Interviewer: The target is urease accessory protein UreD from Microbacterium: MSASLLFPDPRAASDALTFAQRAARLGDGTVRLHADRGTLTLTCAPLAPRALGEPTPTILGLRAVRTDPELVCDLVVDAATLAPGEDPSRVSLPATAVTAAWAGVSPPRAGWTAVGQVPAARLAARAQGGIAAVAERMPTDAGEEVVHAIRSDVWGQPDETMNGLPSGVAFAAFALGFIRGEEEATIHQLGPWTRVSLVRGHVLTRTIVRSGLTPVRPTGAPA

The starting minibinder is: YDYKKDLLEEYKEFFKKKDPEDIRLMLELLDFLEKEYKKEGFSPEEIEKRLKKAVFVYFQIGKF

Predicted complex (target, then binder):
């Protein structure tokens, strides 16, 4: 008999399952389940580097739901293995957890500074345009490495209409179903992390190190 | 032309297994892209081809 997660009501269980179903088709299809003090945080990675030093930004989708206050867990599972339990307030867990490299780095929980806003409608339009851009470039019968490279190139591009955030932030918000109506997403920063927050969930991205220095220095640089 | 109806029928076994909200989001995507492709002056055949690829990208199907 597999373990299960107990939620305070069927809606909370349904919200968790919906996130997992969407996470199953994104990135590597895994979801991190971290519960403490009555909150379950579900996290997935629509885009993440596959190799050390890859210039692909990390883009995470995150949603918190209420759970049993005594539940304590921290594991990664194949998102497709999360299923309804026999009770509508339960979600069954698989017998076996998995590993995912992206899950080894946790975003900060506190200390964020507000830095701006972006309309949810803009996120939707940018996501839809990015999907078209990926589709334009994608060859017939592309292998996984080619698919990842194309997605990394498109989703990793800074988007000036979104304060320079990688365009994959918009894609994650759209694909995870966080975009609703005329909401304004709030943008917060802490260290290398930027968080875009909507009522239904958060998208986080971590700044990658890039060669952003000018190769030729002006005469009299402040050296 | 009703690209959405044709697509849903052609791939209905695939879509039967998908979350209804994912189908709704896909349909929003197709509405947006159809408008953009019509502004570009693409033929109906080219619009249909591009919309099919966008669906496969949206669901992250590794092969097209």
């Amino acid at each position: 008999m597999s373990a299960s997660l107990l939620f305070p009501d069927p809606r909370a269980a349904s919200d968790a399952l919906t996130f997992a179903q969407r996470a199953a088709r994104l990135g590597d299809g895994t979801v991190r389940l971290h519960a403490d003090r009555g909150t379950l945080t579900l996290t997935c990675a629509p885009l993440a580097p596959r190799a050390l030093g890859e210039p692909t930004p990390t883009i995470l989708g995150l949603r918190a739901v209420r759970t049993d206050p005594e539940l304590v867990c921290d594991l990664v599972v194949d998102a497709a293995t999360l299923a309804p339990g026999e009770d509508p307030s339960r979600v069954s867990l698989p017998a076996t957890a998995v590993t995912a490299a992206w899950a080894g780095v946790s975003p900060p929980r506190a200390g964020w500074t507000a830095v701006g806003q972006v309309p949810a409608a803009r996120l939707a339009a940018r996501a839809q345009g990015g999907i078209a851009a990926v589709a334009e470039r994608m060859p017939t019968d592309a292998g996984e490495e080619v698919v990842h490279a194309i997605r990394s190139d498109v989703w990793g591009q800074p988007d000036e209409t979104m304060n320079g955030l990688p365009s994959g932030v918009a894609f994650a918000a759209f694909a995870l179903g966080f975009i609703r109506g005329e909401e304004e997403a709030t943008i917060h920063q802490l260290g290398p992390w930027t968080r875009v927050s909507l009522v239904r969930g958060h998208v986080l991205t971590r700044t990658i190190v890039r060669s952003g220095l000018t190769p030729v220095r002006p005469t009299g640089a402040p050296a | 032309y009703d690209y959405k109806k044709d697509l849903l029928e052609e791939y209905k076994e695939f879509f039967k297994k998908k979350d209804p909200e994912d189908i709704r989001l896909m349909l929003e995507l197709l509405d947006f892209l159809e408008k953009e492709y019509k502004k570009e002056g693409f033929s109906p055949e080219e619009i249909e081809k591009r919309l099919k690829k966008a669906v496969f990208v949206y669901f992250q199907i590794g092969k097209f």

All structures and binding effects here are computed, not measured.

What does Y58F/G62K do to the binder?

Designer: Predicted affinity rises. Removing the hydroxyl at 58, in the binder's helix 4, costs a side-chain hydrogen bond to target R25, but the backbone bond survives and the ring still rests against target R25 and F174. In the following loop, K62 hydrogen-bonds to the backbone of target A142, which glycine only brushes. Binder V57 also gains contact with target W155. Either replacement could be responsible, and both enter the parent sequence.

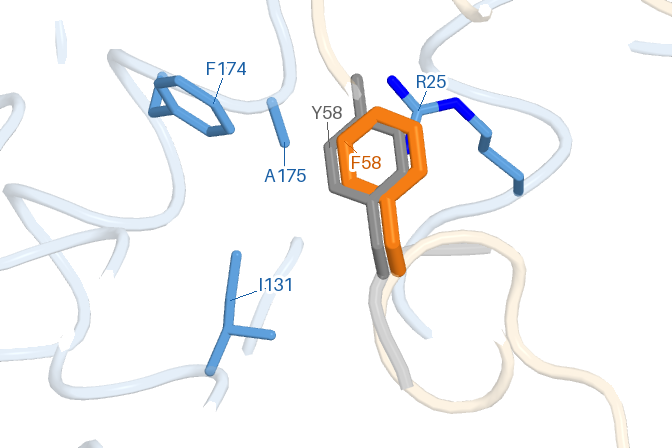
Y58F beside target R25, I131 and F174, with the old side chain gray, the new one orange and target residues blue. Only one of the repeated predictions is pictured each time, with dashes for its possible hydrogen bonds; a bond that most other predictions lack is treated as absent in the text.

Interviewer: What about L25M/R50I/F58M?

Designer: This mutant is predicted to bind much more weakly. Isoleucine cannot keep R50's salt bridge to target E136, and M25 only grazes target F174, where leucine sits snugly. M58 lies against target I131, F174 and A175 but lets go of R25. Binder Y37 picks up a hydrogen bond to target E136, apparently too little compensation. The parent sequence stays.

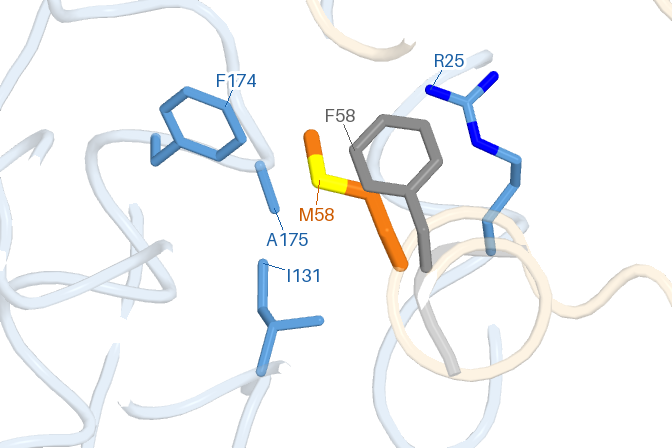
F58M among target R25, I131, F174 and A175.

Interviewer: How does L25K/D31E/K49E fare?

Designer: It is predicted to be neutral and is not kept. K25, in helix 3, still leans on target F174 and adds a hydrogen bond to the backbone of target I179. Lysine's long hydrocarbon stem can plausibly stand in for leucine. Positions 31 and 49 have no stable target contact before or after. Binder K53 loses its hold on target A135 and M138, which may offset the new bond.

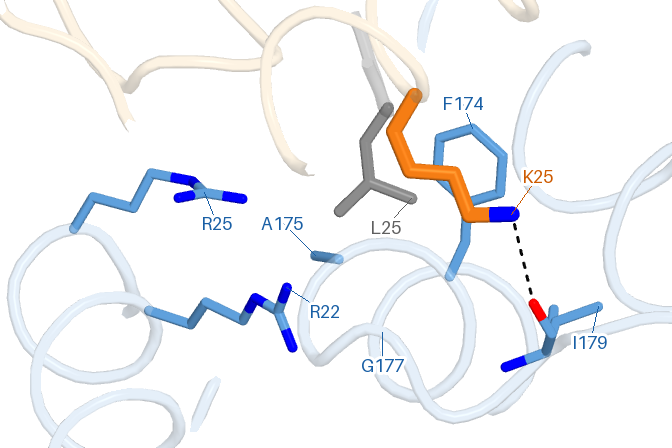
L25K near target F174 and I179.

Interviewer: And D6Y/D19N?

Designer: The pair is expected to help, and joins the parent sequence. In a binder loop, D19 only skims target Q21, whereas N19 hydrogen-bonds to it. An amide can donate as well as accept hydrogen bonds, which may suit a glutamine partner. Position 6, in helix 1, makes no lasting contact, though a contribution from it cannot be excluded.

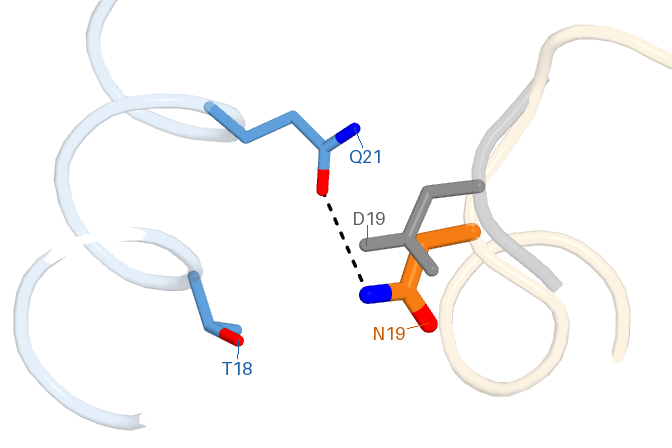
D19N beside target T18 and Q21.

Interviewer: What happens with Y1H/E21D/K49R?

Designer: The mutant is predicted to bind more tightly and becomes the parent sequence. The contacts don't explain why. Shortening the acid at 21, in helix 3, trades a salt bridge with target R180 for a glancing contact with target R22, and binder Q60 loses a hydrogen bond to the backbone of target R25. Positions 1 and 49 do not engage UreD steadily.

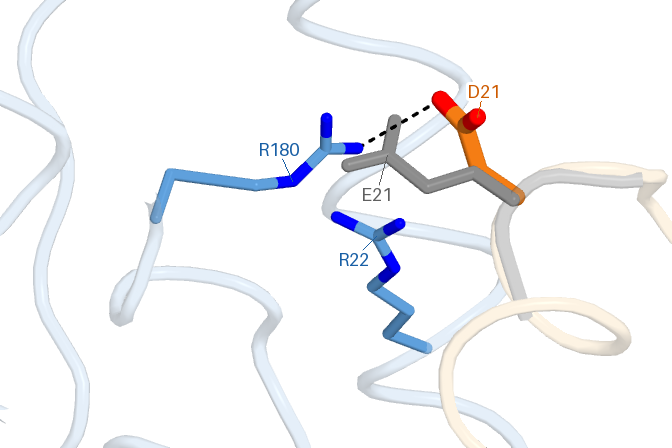
E21D with target R22 and R180.

Interviewer: What is the prediction for D21E/D22S/R24F?

Designer: Predicted affinity falls sharply, so the mutant is dropped. E21 forms a salt bridge to target R22, and F24 removes a positive charge close to target R180, both seemingly favorable. But serine gives up D22's salt bridges to target R22 and R25, and binder K62 loses its bond to target A142. Losing the acid at 22 is the likeliest cause, though it is not tested alone.

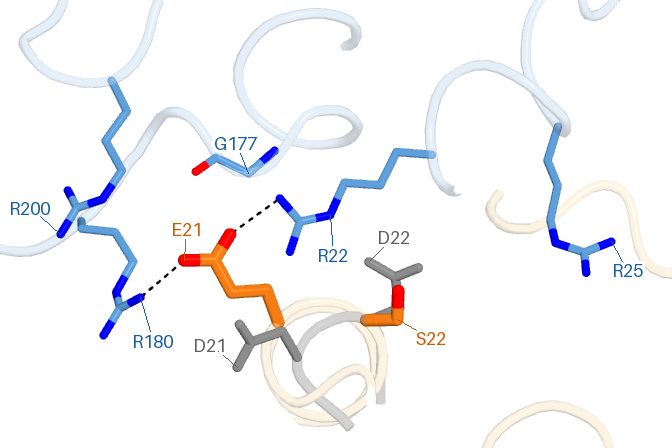
D21E/D22S near target R22, R25 and R180.

Interviewer: How about E28S/F59M/Q60F?

Designer: That is predicted to be strongly deleterious. Loop residue Q60 hydrogen-bonds to target R151 and the backbone of G27. Phenylalanine's ring cannot do this and finds no steady partner. S28 gains hydrogen bonding to target Q128, and position 59 remains marginal. The binder also shifts, separating its L29 from target F174 and its V57 from target W155. Nothing is carried forward.

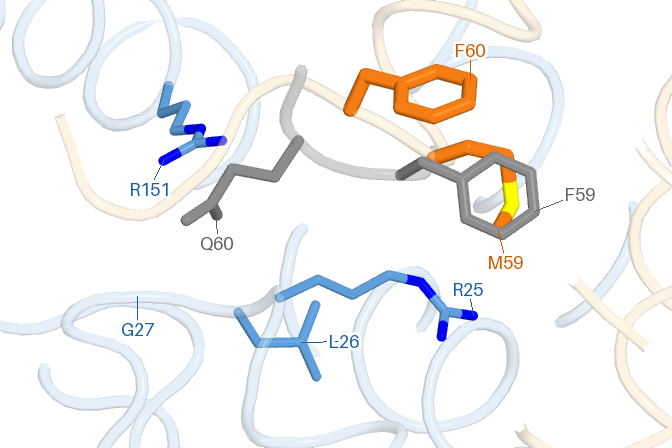
Q60F and F59M with target R25, G27 and R151.

Interviewer: What does N19F/L29N/F58Y give?

Designer: It is expected to hurt badly and is set aside. The mutant cannot be placed reliably on UreD, so only the old contacts offer clues. L29, in helix 3, nestles against target Q128, I131 and F174, a largely nonpolar patch that probably suits asparagine poorly. F19 removes the amide that bonds to target Q21. Y58 restores the starting residue, so it seems unlikely to explain so much disruption.

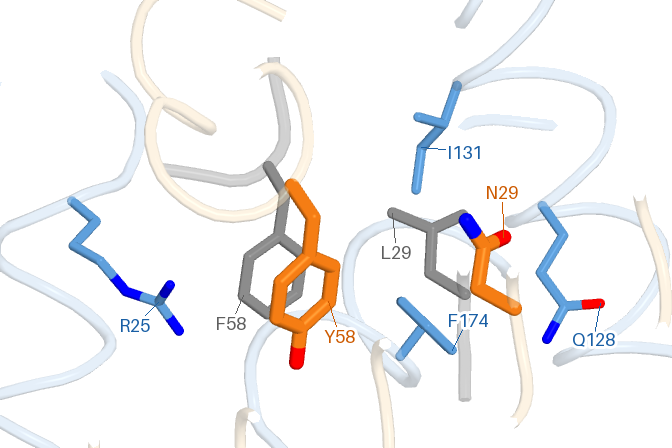
F58Y and L29N with target R25, Q128, I131 and F174.

Interviewer: And F59E/K62Y?

Designer: Predicted affinity falls steeply. An acid near target R25 might look attractive, but E59 makes no lasting contact. Y62 lies against that arginine, giving up lysine's bond to the backbone of target A142. The binder moves, and its V57 loses target I131 and W155 while its L29 loses target F174. The new arrangement seems to sacrifice central hydrophobic contacts, and the parent sequence stands.

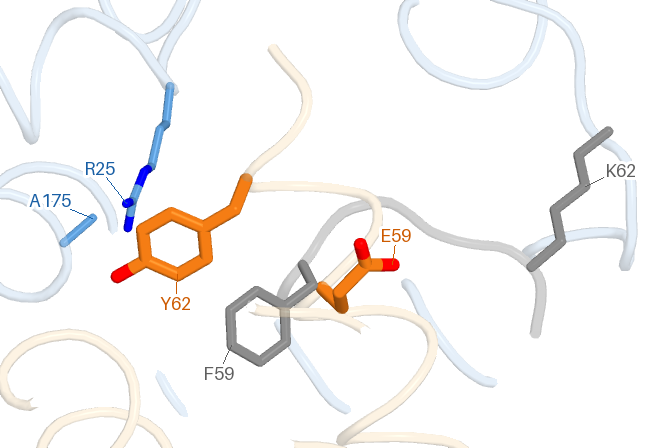
K62Y and F59E near target R25 and A175, with the old binder laid onto the new pose.

Interviewer: What comes of V57I/F58L?

Designer: The mutant is predicted to bind more weakly and is not kept. I57 retains valine's partners and adds target M138. L58 contacts target I131, F174 and A175 but leaves R25, just as methionine does there. Binder L29 also parts from target F174, and binder K62 from target A142. An aromatic ring at 58 may span target R25 and F174 better than an aliphatic chain, although neither mutant isolates that effect.

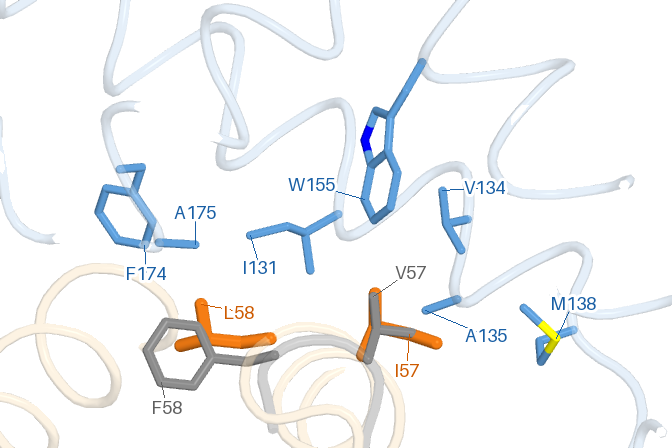
V57I/F58L among target I131, M138, W155, F174 and A175.

Interviewer: How does L25N/A54M turn out?

Designer: It is predicted to be highly deleterious, with no dependable bound arrangement, and is discarded. In the parent sequence, L25 lightly touches target R22, F174, A175 and G177, while A54, in helix 4, sits close to target I131 and A135. Methionine may be too bulky for that gap, and asparagine lacks the nonpolar reach that leucine and lysine offer at 25.

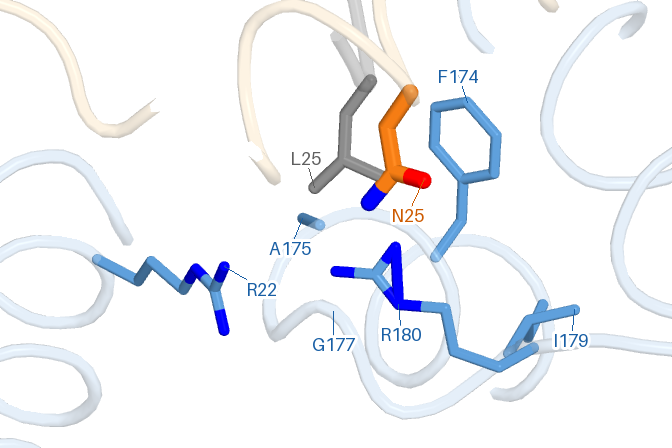
L25N near target R22, F174, A175 and G177.

Interviewer: What about A54S/Q60N/I61V?

Designer: These replacements are predicted to be beneficial, and all pass into the parent sequence. S54 stays small, brushing target I131, A132 and A135. The shorter amide of N60 keeps a hydrogen bond to target R151 and bonds to the target backbone at R25 instead of G27. Position 61 still has no steady partner. Binder D21 gains a salt bridge to target R22, binder L25 settles against target F174, and binder R24 no longer sits near the like charge of target R180. Together these may outweigh N19's lost bond to target Q21 and F58's reduced contact with target R25.

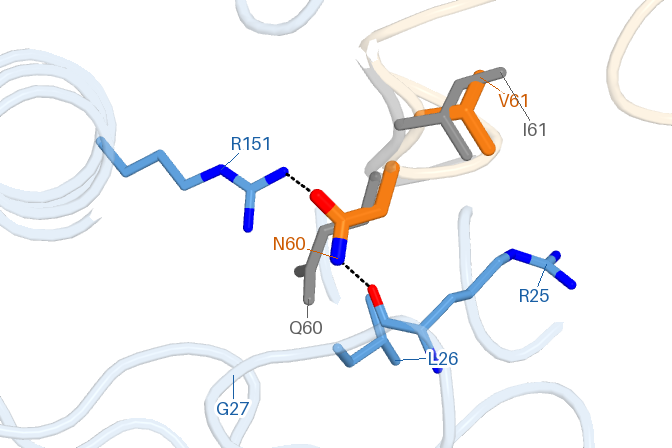
Q60N/I61V beside target R25, G27 and R151.

Interviewer: What is the effect of L29Q/F59V?

Designer: The mutant is predicted to bind far more weakly, so the parent sequence stays. No trustworthy complex emerges. Glutamine puts a polar group where leucine meets target I131 and F174, and valine removes the ring that now rests on target R25. The resemblance to the L29N mutant suggests that 29 needs to be hydrophobic.

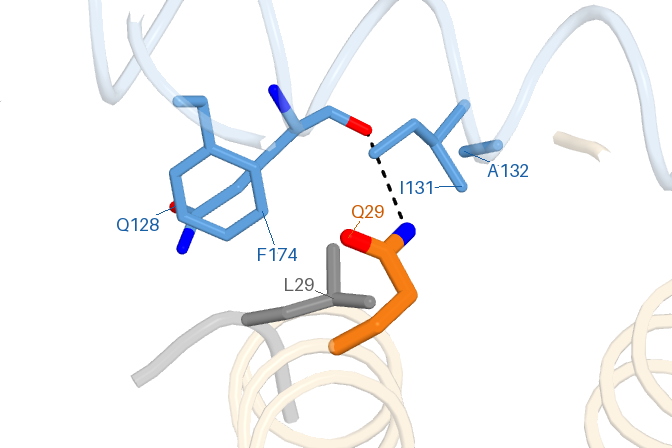
L29Q with target Q128, I131, A132 and F174.

Interviewer: And D22W/R50Y/N60E?

Designer: That combination is expected to hurt severely and is rejected. Its position on UreD is uncertain, but it removes the charges behind D22's salt bridges to target R22 and R25, and R50's to target E136. It also swaps the amide that bonds to target R25 and R151 for an acid. Their individual costs cannot be separated.

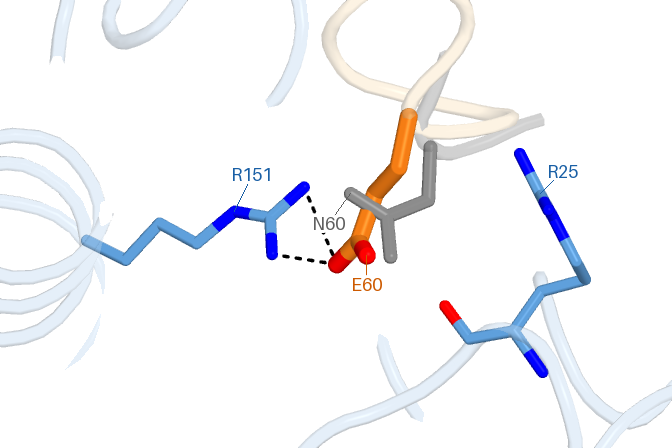
N60E with target R25 and R151.

Interviewer: How does Y37L/K53E/F58A do?

Designer: Predicted affinity falls a long way, and the parent sequence is retained. Without a reliable model of the complex, the reasons are inferred. Alanine cannot cover target F174 as F58 does. K53 hydrogen-bonds to the backbone of target A135, and glutamate would bring a negative charge near target E136. Y37 has only faint contact with target A132 and E136.

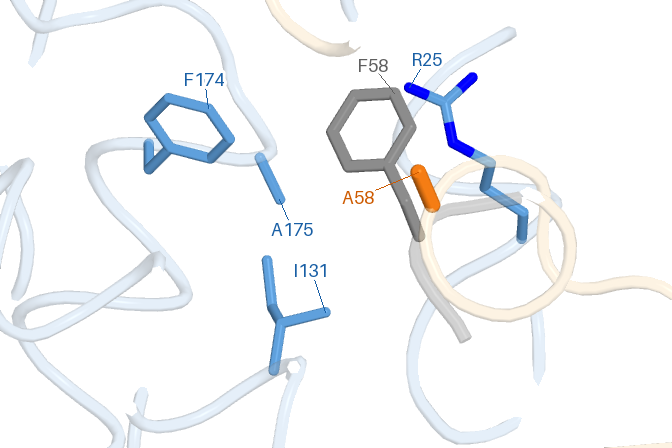
F58A near target R25, I131 and F174, with the mutant laid onto the earlier design's pose.

Interviewer: What does D21E/F32K/N60Q do?

Designer: It is predicted to be deleterious and is not adopted. E21 loses the salt bridge to target R22, although glutamate makes it in an earlier mutant, so length alone is a doubtful explanation. K32, in helix 3, keeps contact with target Q128 but loses the ring's contact with target A125. Q60 still bonds to target R151 and reaches L26 and G27, so touching more residues does not guarantee a better prediction.

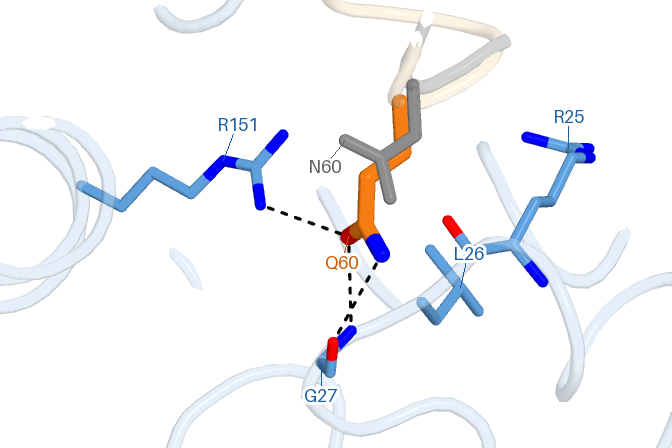
N60Q beside target R25, L26, G27 and R151.

Interviewer: Which design is best overall?

Designer: The one carrying Y1H/D6Y/D19N/E21D/K49R/A54S/Y58F/Q60N/I61V/G62K. It is predicted to bind much more tightly than the start, with a confidently modelled interface.

Its sequence is: HDYKKYLLEEYKEFFKKKNPDDIRLMLELLDFLEKEYKKEGFSPEEIERRLKKSVFVFFNVKKF

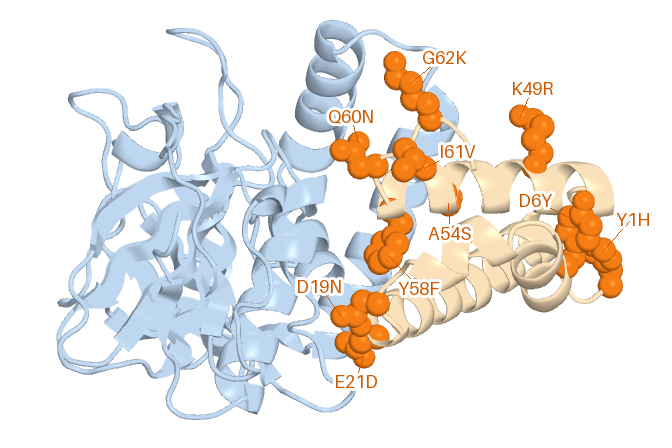
The final complex, with the target pale blue, the binder pale orange and side chains that differ from the start as orange spheres.

Interviewer: What does this target want from a binder?

Designer: The predictions favor a hydrophobic center built from helices 3 and 4. Binder L25, L29 and F58 gather around target F174, V57 meets target I131, V134, A135 and W155, and F32 and L33 cover target A125, Q128 and A132.

Around it they favor complementary charges: acids at binder 21 and 22 facing target R22, with D22 also reaching target R25, and arginine at 50 for target E136. Hydrogen bonds complete the rim, from an amide at 60 to target R25 and R151, and from lysines at 53 and 62 to the target backbone at A135 and A142.

Because the replacements come in groups, each preference is an inference. With that caution, the predictions argue against polar residues at 29, bulk at 54, nonaromatic residues at 58, losing the amide at 60, and removing the charges at 22 and 50.